# A nanobody against a KfrA N-terminal domain-containing protein

Target sequence: MDGYCRERASELAKRVCSVPTLRAAQTELAEAMKAHIDFGMARGRSWVAAELTESNERFGEVLHAGCPGLDAACLEPRYRARTASIVASTAALQREEMELQVKRERTRVETQRLAAEIAAMNQSARARPAPQVR

Starting nanobody: QVQLQESGGGLVQAGGSLRLSCAGSGRLEDFDLIAWFRQAPGKEREFVSSILMGGGITVYRDSVKGRFTIARDNAANAVYLQMNSLKPEDTAVYYCAAADFFDFKTYWGQGTQVTVSS

A model of the two together, with the target as the first chain:
């Protein structure tokens, strides 16, 4: 964190690092982005990093267009809105993983039930005497 | 202003190997993510592989998984893409990208041509 502020030369970084509430907002956003990538990549969602990178670049463009003077009062709500959006995206991935787990369990249980029914029908068919004559 | 430079591209026969390198004018380990993209003529640029610089977690496009390996060398200030078992479909210009999540910027290299002949 502190090394980041010493090593960034951009006007945005200078403003963020000089205003405590904005620095806190940026830190929260950075943590949200890292958590999103960590979750998606750990679950084999290989495109999460690329998708976040593209949307992040777009956010940066919109941020500079919306706050050309880089005023902290202009930047802070935009940073917080972005953080909320990233947190929501992570929650959506978490929900998808939970739904997939439920679906897999239902499929496994139903497959086991059907297999037991087929085995029972085959056992009954083998036990049934062959018809006479005919 | 960070500048990235790819190297190691060239012409190779199918089944061959190449190692691409990405070097930067600034410290690559200070970025959040380094990634490789590629673009074949007439196609959109597509993700190939990435490495999270903080944790070293690597990700690969499904079509290159098991054939390509991304690795970093912080002492050399470089990230590599080892490409094995190359196929003609891997023919493209390969780009290195470094993402800065703090400034919301992605820096791109000029690209290096990889051509895989059948």
């Amino acid at each position: 964190m502190d090394g980041y502020c010493r090593e960034r030369a951009s006007e945005l970084a200078k403003r963020v690092c000089s205003v405590p509430t904005l620095r806190a907002a940026q830190t929260e956003l950075a943590e949200a982005m890292k958590a999103h990538i960590d979750f998606g990549m750990a679950r084999g969602r290989s495109w999460v990093a690329a998708e976040l990178t593209e949307s992040n670049e777009r956010f940066g463009e919109v941020l500079h267009a919306g706050c050309p003077g880089l005023d902290a009062a202009c930047l802070e709500p935009r940073y917080r809105a972005r953080t909320a959006s990233i947190v929501a995206s992570t929650a959506a991935l978490q929900r998808e993983e939970m739904e997939l787990q439920v679906k897999r369990e239902r499929t496994r249980v139903e497959t086991q039930r059907l297999a037991a029914e087929i085995a029972a029908m085959n056992q009954s068919a083998r036990a049934r005497p062959a018809p006479q004559v005919r | 202003q960070v500048q990235l430079q790819e190297s190691g591209g060239g012409l190779v026969q199918a089944g061959g190997s190449l190692r691409l390198s990405c070097a930067g004018s600034g410290r690559l380990e200070d970025f959040d993510l380094i990634a490789w993209f590629r673009q074949a003529p007439g196609k959109e640029r597509e993700f190939v592989s990435s490495i999270l610089m903080g944790g070293g977690i690597t990700v690969y496009r499904d079509s290159v998984k098991g054939r390509f390996t991304i690795a970093r060398d912080n002492a050399a200030n470089a990230v590599y893409l080892q490409m094995n078992s190359l196929k003609p479909e891997d023919t493209a210009v390969y780009y290195c990208a470094a993402a800065d999540f703090f400034d919301f910027k992605t820096y791109w290299g000029q690209g290096t041509q990889v051509t895989v002949s059948s």

The target is a KfrA N-terminal DNA-binding domain-containing protein from Variovorax paradoxus, and the site is mostly helical. At the start, the binder's CDR2 covers target Ile37 and Met41, while its framework rests near target Ala50. CDR3 reaches polar target residues such as Tyr4, Arg8 and Glu57, and a hydrophobic patch that includes Leu29, Phe59, Leu63 and Tyr79.

All structures and outcomes here are computed predictions, not measurements. Each trial makes swaps in the baseline, the best design so far. Numbering runs sequentially along each chain and follows no antibody scheme.

## CDR2 beside target Met41

Trial 1 is L52R. Binder Leu52 lies against target Ile37 and Met41. The predicted effect on binding, judged against the starting design, is a large improvement. Arg52 keeps both contacts and adds a salt bridge to target Asp38. Arginine probably suits this spot because its carbon chain can cover a greasy surface while its charged tip reaches the neighboring acid. L52R joins the baseline.

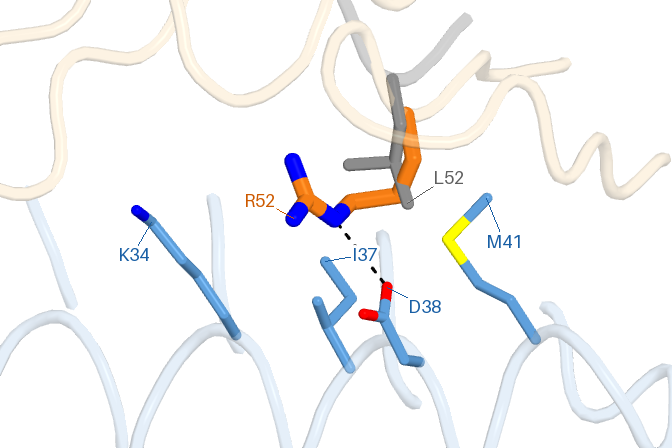
L52R, with the old side chain in gray, the new one in orange, and target Lys34, Ile37, Asp38 and Met41 in blue. Only one of the repeated predictions is pictured each time, with dashes for its possible hydrogen bonds; the text counts only contacts that most of the models share.

Trial 2 is I57L. Binder Ile57 touches target Asp38 and Met41. In predicted binding, the variant is improved. Leu57 holds those contacts and also reaches target Ala42, perhaps because its branch point sits farther from the backbone. I57L is carried forward.

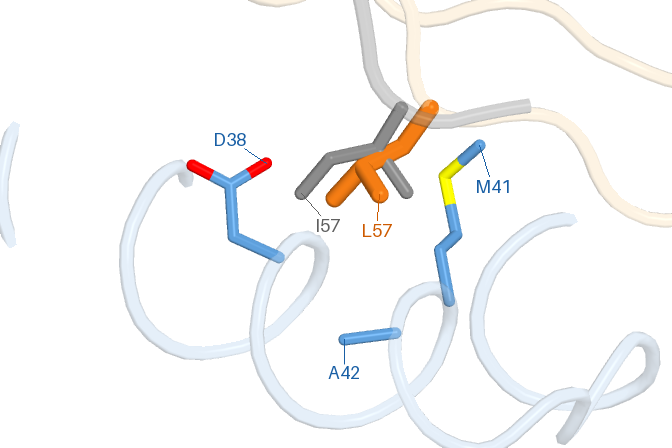
I57L beside target Asp38, Met41 and Ala42.

## CDR3 and supporting positions

Trial 3 combines F102Y and T106N. Binder Phe102 rests on target Tyr4, Gln26, Ala30 and Lys34, with a backbone hydrogen bond to Gln26. Binder Thr106 hydrogen-bonds to target Asn56 and the Thr53 backbone, and touches Glu57. The predicted consequence is strengthened binding. The existing contacts survive, while Tyr102 adds a hydrogen bond to target Lys34 and Asn106 adds one to target Glu57. Binder Asp32 also forms a salt bridge with Lys34. Either swap could be responsible, and both enter the baseline.

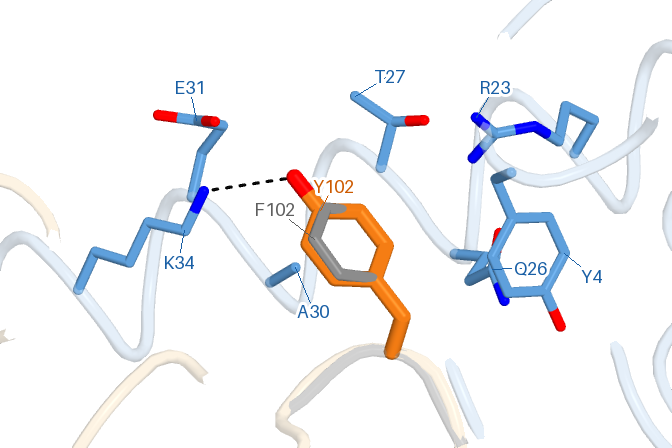
F102Y among target residues including Tyr4, Gln26, Ala30 and Lys34.

Trial 4 pairs I51G with F104I. Binder Ile51 only grazes target Met41, while Phe104 nestles against target Leu29, Met33, Phe59, Leu63 and Tyr79. Given these swaps, the binder is predicted to bind worse. Gly51 remains marginal. Ile104 keeps Phe59 and Leu63 and picks up target Leu12 and Gly60, but loses the rest. The smaller side chain may fill the patch poorly, though glycine could also loosen CDR2. Neither swap is kept.

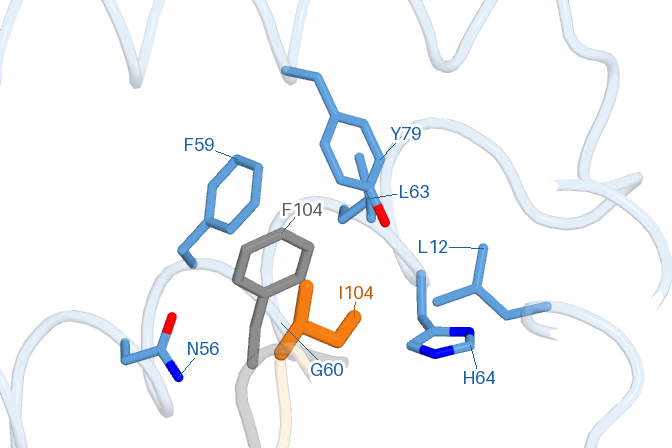
F104I near target Leu12, Phe59, Gly60, Leu63 and Tyr79.

Trial 5 is F101Y. Binder Phe101 spans target Met33, Lys34, Ile37, Leu52 and Asn56. Against the baseline, the variant loses heavily on predicted affinity. Tyr101 gains target Ala30 but leaves Leu52 and Asn56, and the salt bridge from binder Asp32 breaks. The hydroxyl finds no hydrogen-bond partner on the target and may push the ring out of its largely nonpolar seat. Phe101 stays.

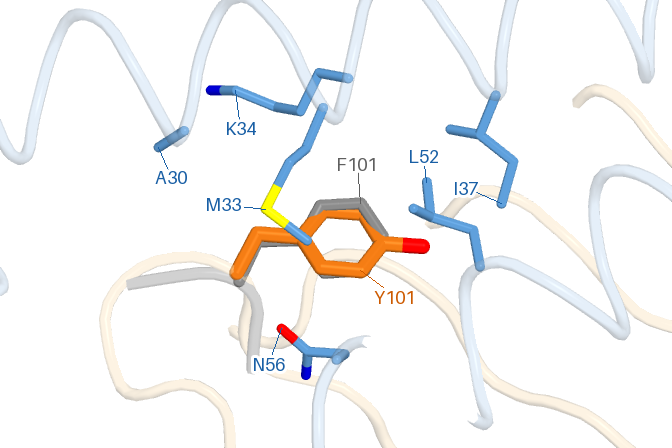
F101Y with target Ala30, Met33, Lys34, Ile37, Leu52 and Asn56.

Trial 6 combines L33I and F104I. Binder Leu33, in CDR1, touches target Ile37 and Met41, and Phe104 occupies the patch between target Leu29 and Tyr79. The pair is predicted to disfavor complex formation strongly. Ile33 loses Met41, and Ile104 touches only target Leu12, Phe59 and Gly60. Binder Arg52 also comes close to the like charge of target Lys34. Poorer packing at both positions is a plausible cause, but their shares cannot be separated. Both swaps are dropped.

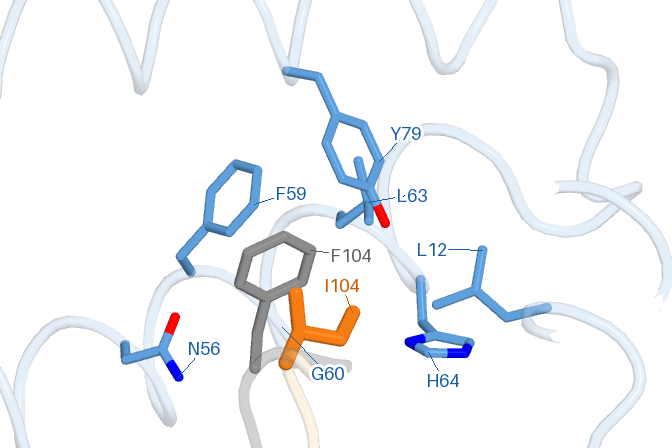
F104I beside target Leu12, Phe59, Gly60 and Leu63.

Trial 7 is L33M alone, again replacing the leucine that bridges target Ile37 and Met41. Its predicted effect on binding is a reduction. Like isoleucine, the binder's new methionine reaches only Ile37, and the Asp32 salt bridge next door is lost. Leucine's particular shape seems to matter beyond its hydrophobicity, and it is retained.

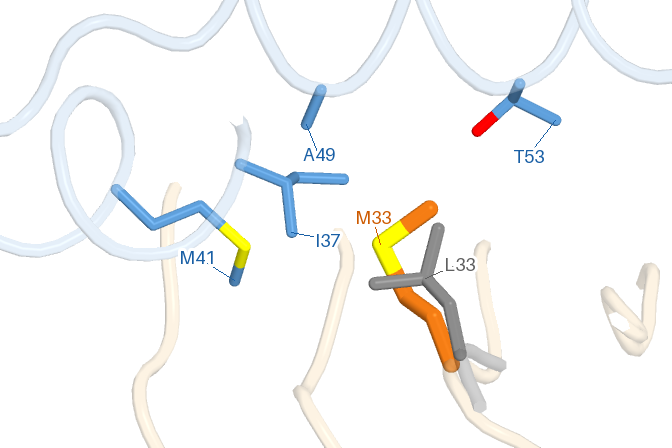
L33M near target Ile37, Met41, Ala49 and Thr53.

## The CDR2 face around target Asp38 and Met41

Trial 8 pairs R52Y with T58W. Binder Arg52 lies along target Met41 and pairs with Asp38, while Thr58 just brushes Met41. Binding-wise, the variant is predicted to be severely impaired. Tyr52 touches only target Ile37, Trp58 finds no stable contact, and the binder shifts on the target. Losing the salt bridge probably hurts, although the bulky tryptophan may contribute. The baseline is unchanged.

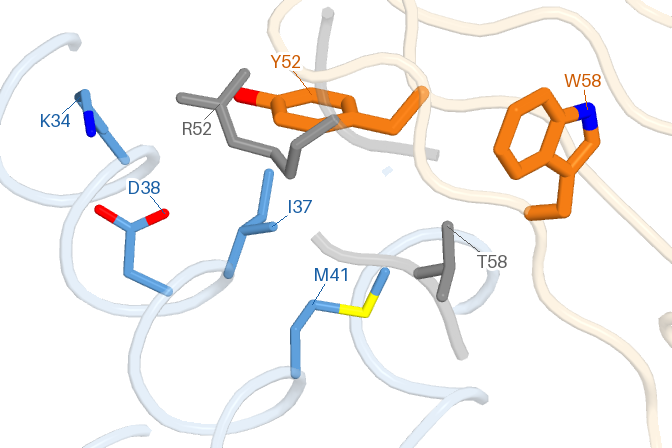
R52Y and T58W, shown with target Lys34, Ile37, Asp38 and Met41.

Trial 9 is S50M. Binder Ser50 makes only faint contact with target Met41 and Ala49. The computed consequence is weakened binding. Met50 packs against target Met41, Val48 and Leu52, but framework residues Phe37 and Phe47 lose target Glu54 and Ala50, respectively. The longer side chain may act as a wedge, gaining contacts at its neighbors' expense. Ser50 stays.

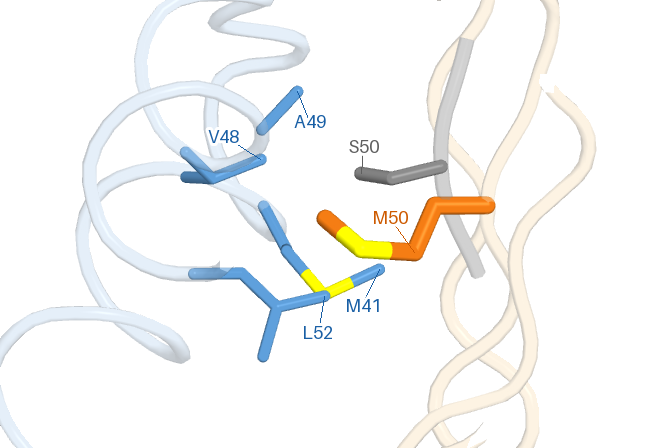
S50M among target Met41, Val48, Ala49 and Leu52.

## CDR3 near target Asn56 and the Gln26 helix

Trial 10 is F101L, replacing the ring that reaches from target Met33 and Ile37 across to Leu52 and Asn56. With this swap, the binder is predicted to bind worse. Leu101 loses all that packing and makes only a backbone hydrogen bond to Asn56. Leucine appears too small to span the gap. The swap is discarded.

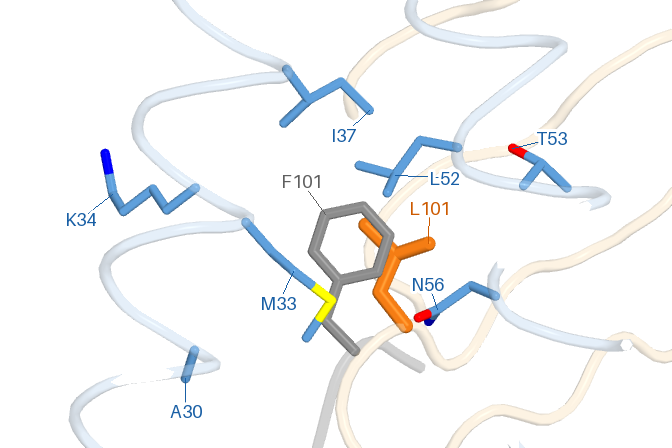
F101L with target Met33, Lys34, Ile37, Leu52 and Asn56.

Trial 11 is K105H. Binder Lys105 hardly reaches target Asn56. Against the baseline, the variant loses by a wide margin on predicted affinity. His105 is just as peripheral, skimming target Glu57, and the Asp32 salt bridge disappears. The direct contacts do not explain so large a drop, though a change in charge or loop shape might. Lys105 stays.

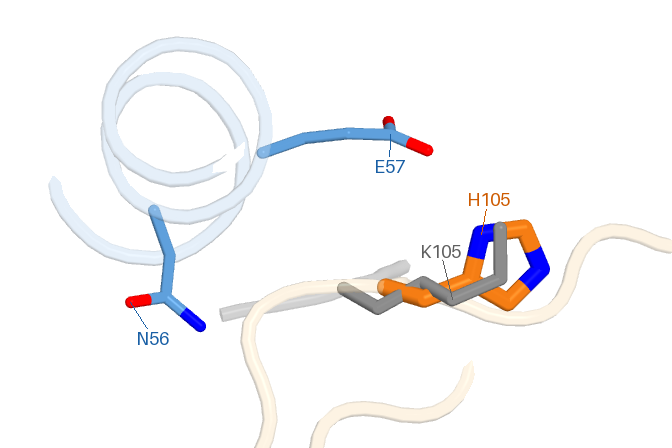
K105H near target Asn56 and Glu57.

Trial 12 combines R52L and Y102I. Binder Arg52 holds target Asp38 and Met41, while Tyr102 covers target Tyr4, Gln26, Ala30 and Lys34, hydrogen-bonding to Gln26 and Lys34. The pair is expected to disfavor complex formation by a large margin. Leu52 only grazes Lys34 and Asp38. Ile102 keeps Tyr4 and Gln26 but trades Ala30 and Lys34 for target Met1, Ala13 and Val16. Trial 1 suggests that giving up arginine is costly, while the separate cost of Y102I is unknown. Neither is kept.

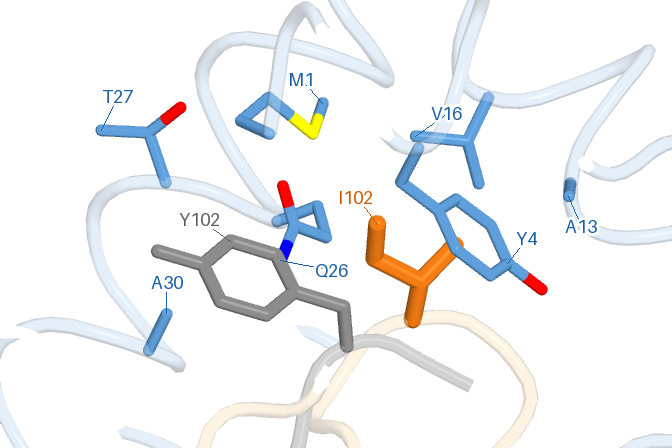
Y102I among target Met1, Tyr4, Ala13, Val16, Gln26 and Ala30.

## The CDR3 base at target Thr53 and Glu57

Trial 13 is N106F. Binder Asn106 hydrogen-bonds to target Asn56, Glu57 and the Thr53 backbone. The modelled effect on binding is a large reduction. Phe106 leans on Thr53 and Glu57 but has only a backbone hydrogen bond, to Glu57. Nonpolar contact apparently cannot replace the amide's bonds. Asn106 is retained.

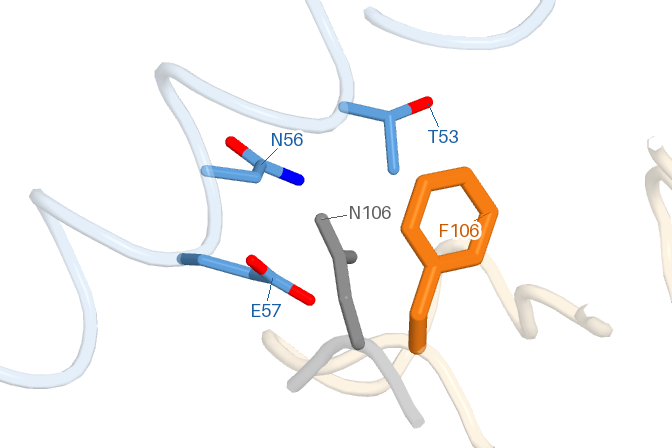
N106F against target Thr53, Asn56 and Glu57.

Trial 14 is N106E, replacing the same amide between target Thr53, Asn56 and Glu57. The variant's predicted binding is greatly impaired. No reliable bound arrangement emerges, so the explanation is tentative: glutamate cannot donate hydrogen bonds as asparagine does, and target Glu57 may repel it. The swap is dropped.

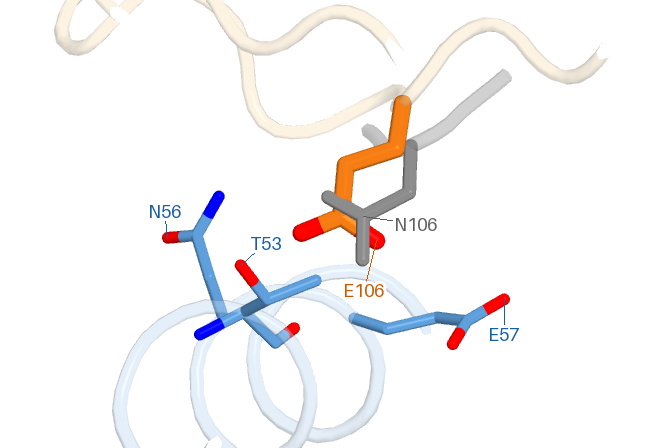
N106E with target Thr53, Asn56 and Glu57.

## The CDR3 aromatics and the edges of the site

Trial 15 pairs F101W with F104G. Binder Phe101 sits between target Ile37 and Leu52, and Phe104 fills the patch around target Phe59 and Leu63. The expected consequence is much weaker binding. Trp101 keeps the old ring's contacts and adds target Ala30, whereas Gly104 makes only a backbone hydrogen bond to target Gly60. The emptied patch is the likelier cause, but tryptophan is not tested alone. Both swaps are discarded.

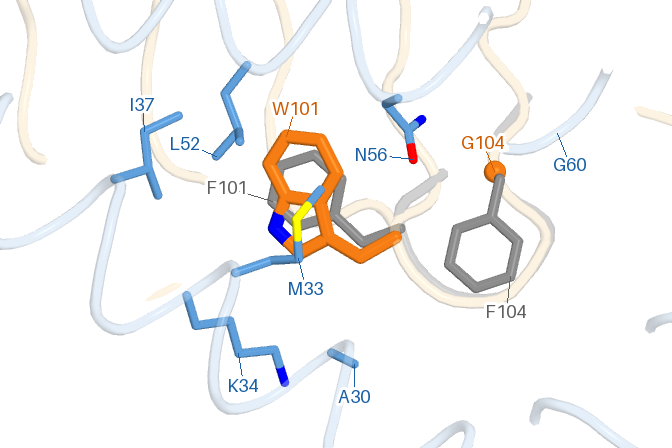
F101W and F104G with target Ala30, Met33, Ile37, Leu52, Asn56 and Gly60.

Trial 16 combines Y102F and N106M. Binder Tyr102 hydrogen-bonds to target Gln26 and Lys34, and Asn106 to target Thr53, Asn56 and Glu57. So changed, the binder is predicted to bind far worse. Phe102 touches target Met1, Tyr4 and Gln26 without hydrogen bonds, and Met106 makes the same contacts as Phe106 in trial 13. The lost polar bonds at either position could account for the result. The baseline stands.

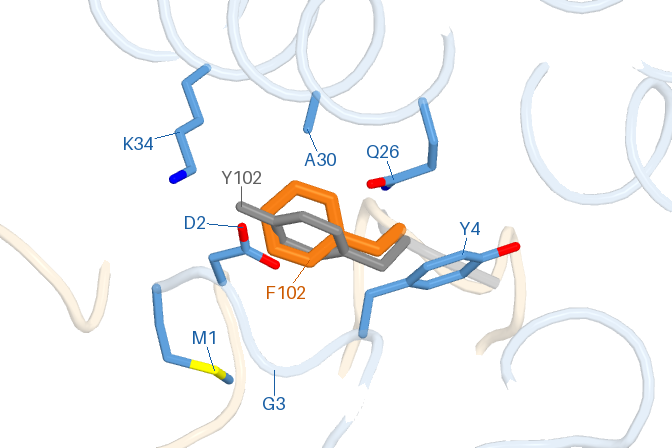
Y102F near target Met1, Tyr4, Gln26, Ala30 and Lys34.

Trial 17 is V59E, in CDR2. Binder Val59 rests on target Met41, Gly44 and Ser46. Against the baseline, the variant loses badly on predicted affinity. Glu59 hydrogen-bonds to the backbone of target Trp47, Val48 and Ala49, but binder Leu33 leaves target Ile37 and Met41. The new bonds may not repay the cost of burying a charge and disturbing nearby packing. Val59 stays.

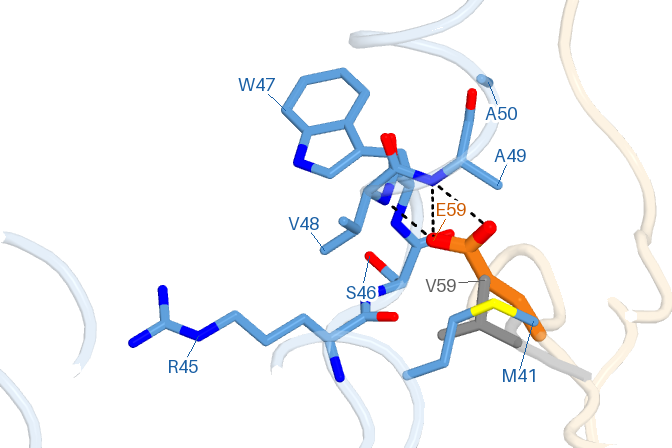
V59E beside target Met41, Ser46, Trp47, Val48 and Ala49.

Trial 18 is F104L. Binder Phe104 contacts target Leu29, Met33, Phe59, Leu63 and Tyr79. The swap is predicted to disfavor complex formation. Leu104 reaches only Phe59 and target Gly60. This single swap supports the inference from the isoleucine and glycine variants that the patch needs a larger side chain. Phe104 stays.

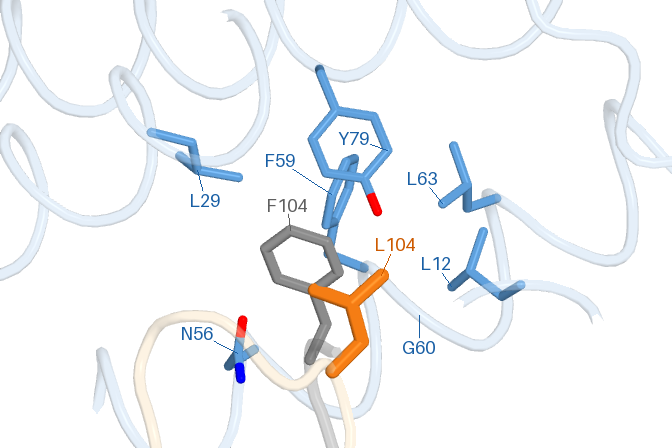
F104L among target Leu29, Phe59, Gly60, Leu63 and Tyr79.

## What the target wants

The best design is the one from trial 3, carrying L52R, I57L, F102Y and T106N. It is predicted to bind far better than the start, and its interface is modelled with confidence.

Final nanobody: QVQLQESGGGLVQAGGSLRLSCAGSGRLEDFDLIAWFRQAPGKEREFVSSIRMGGGLTVYRDSVKGRFTIARDNAANAVYLQMNSLKPEDTAVYYCAAADFYDFKNYWGQGTQVTVSS

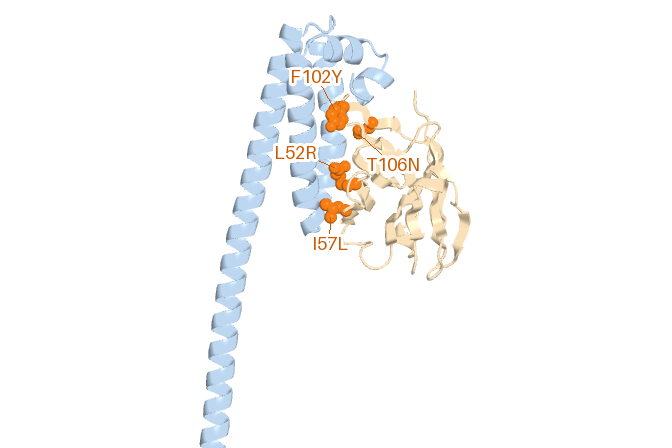
The final complex, with the target in pale blue, the binder in pale orange and side chains that differ from the start as orange spheres.

Around target Met41, the predictions favor a long positive side chain at binder position 52 to pair with target Asp38, supported by leucines at 33 and 57, valine at 59 and a small serine at 50. In CDR3, they favor phenylalanine at 101, between target Ile37 and Leu52, and at 104, in the patch lined by target Leu29, Phe59, Leu63 and Tyr79. They also favor a neutral amide at 106 for target Thr53, Asn56 and Glu57. Tyrosine at 102 appears to suit target Lys34, though it is never tested alone.

The predictions disfavor smaller side chains at 101 and 104, a hydroxyl at 101, extra bulk at 50, histidine in place of Lys105, glutamate at 59 or 106, and large nonpolar residues at 106. New contacts are worth weighing against those lost elsewhere, since many poorer variants also break the salt bridge between binder Asp32 and target Lys34.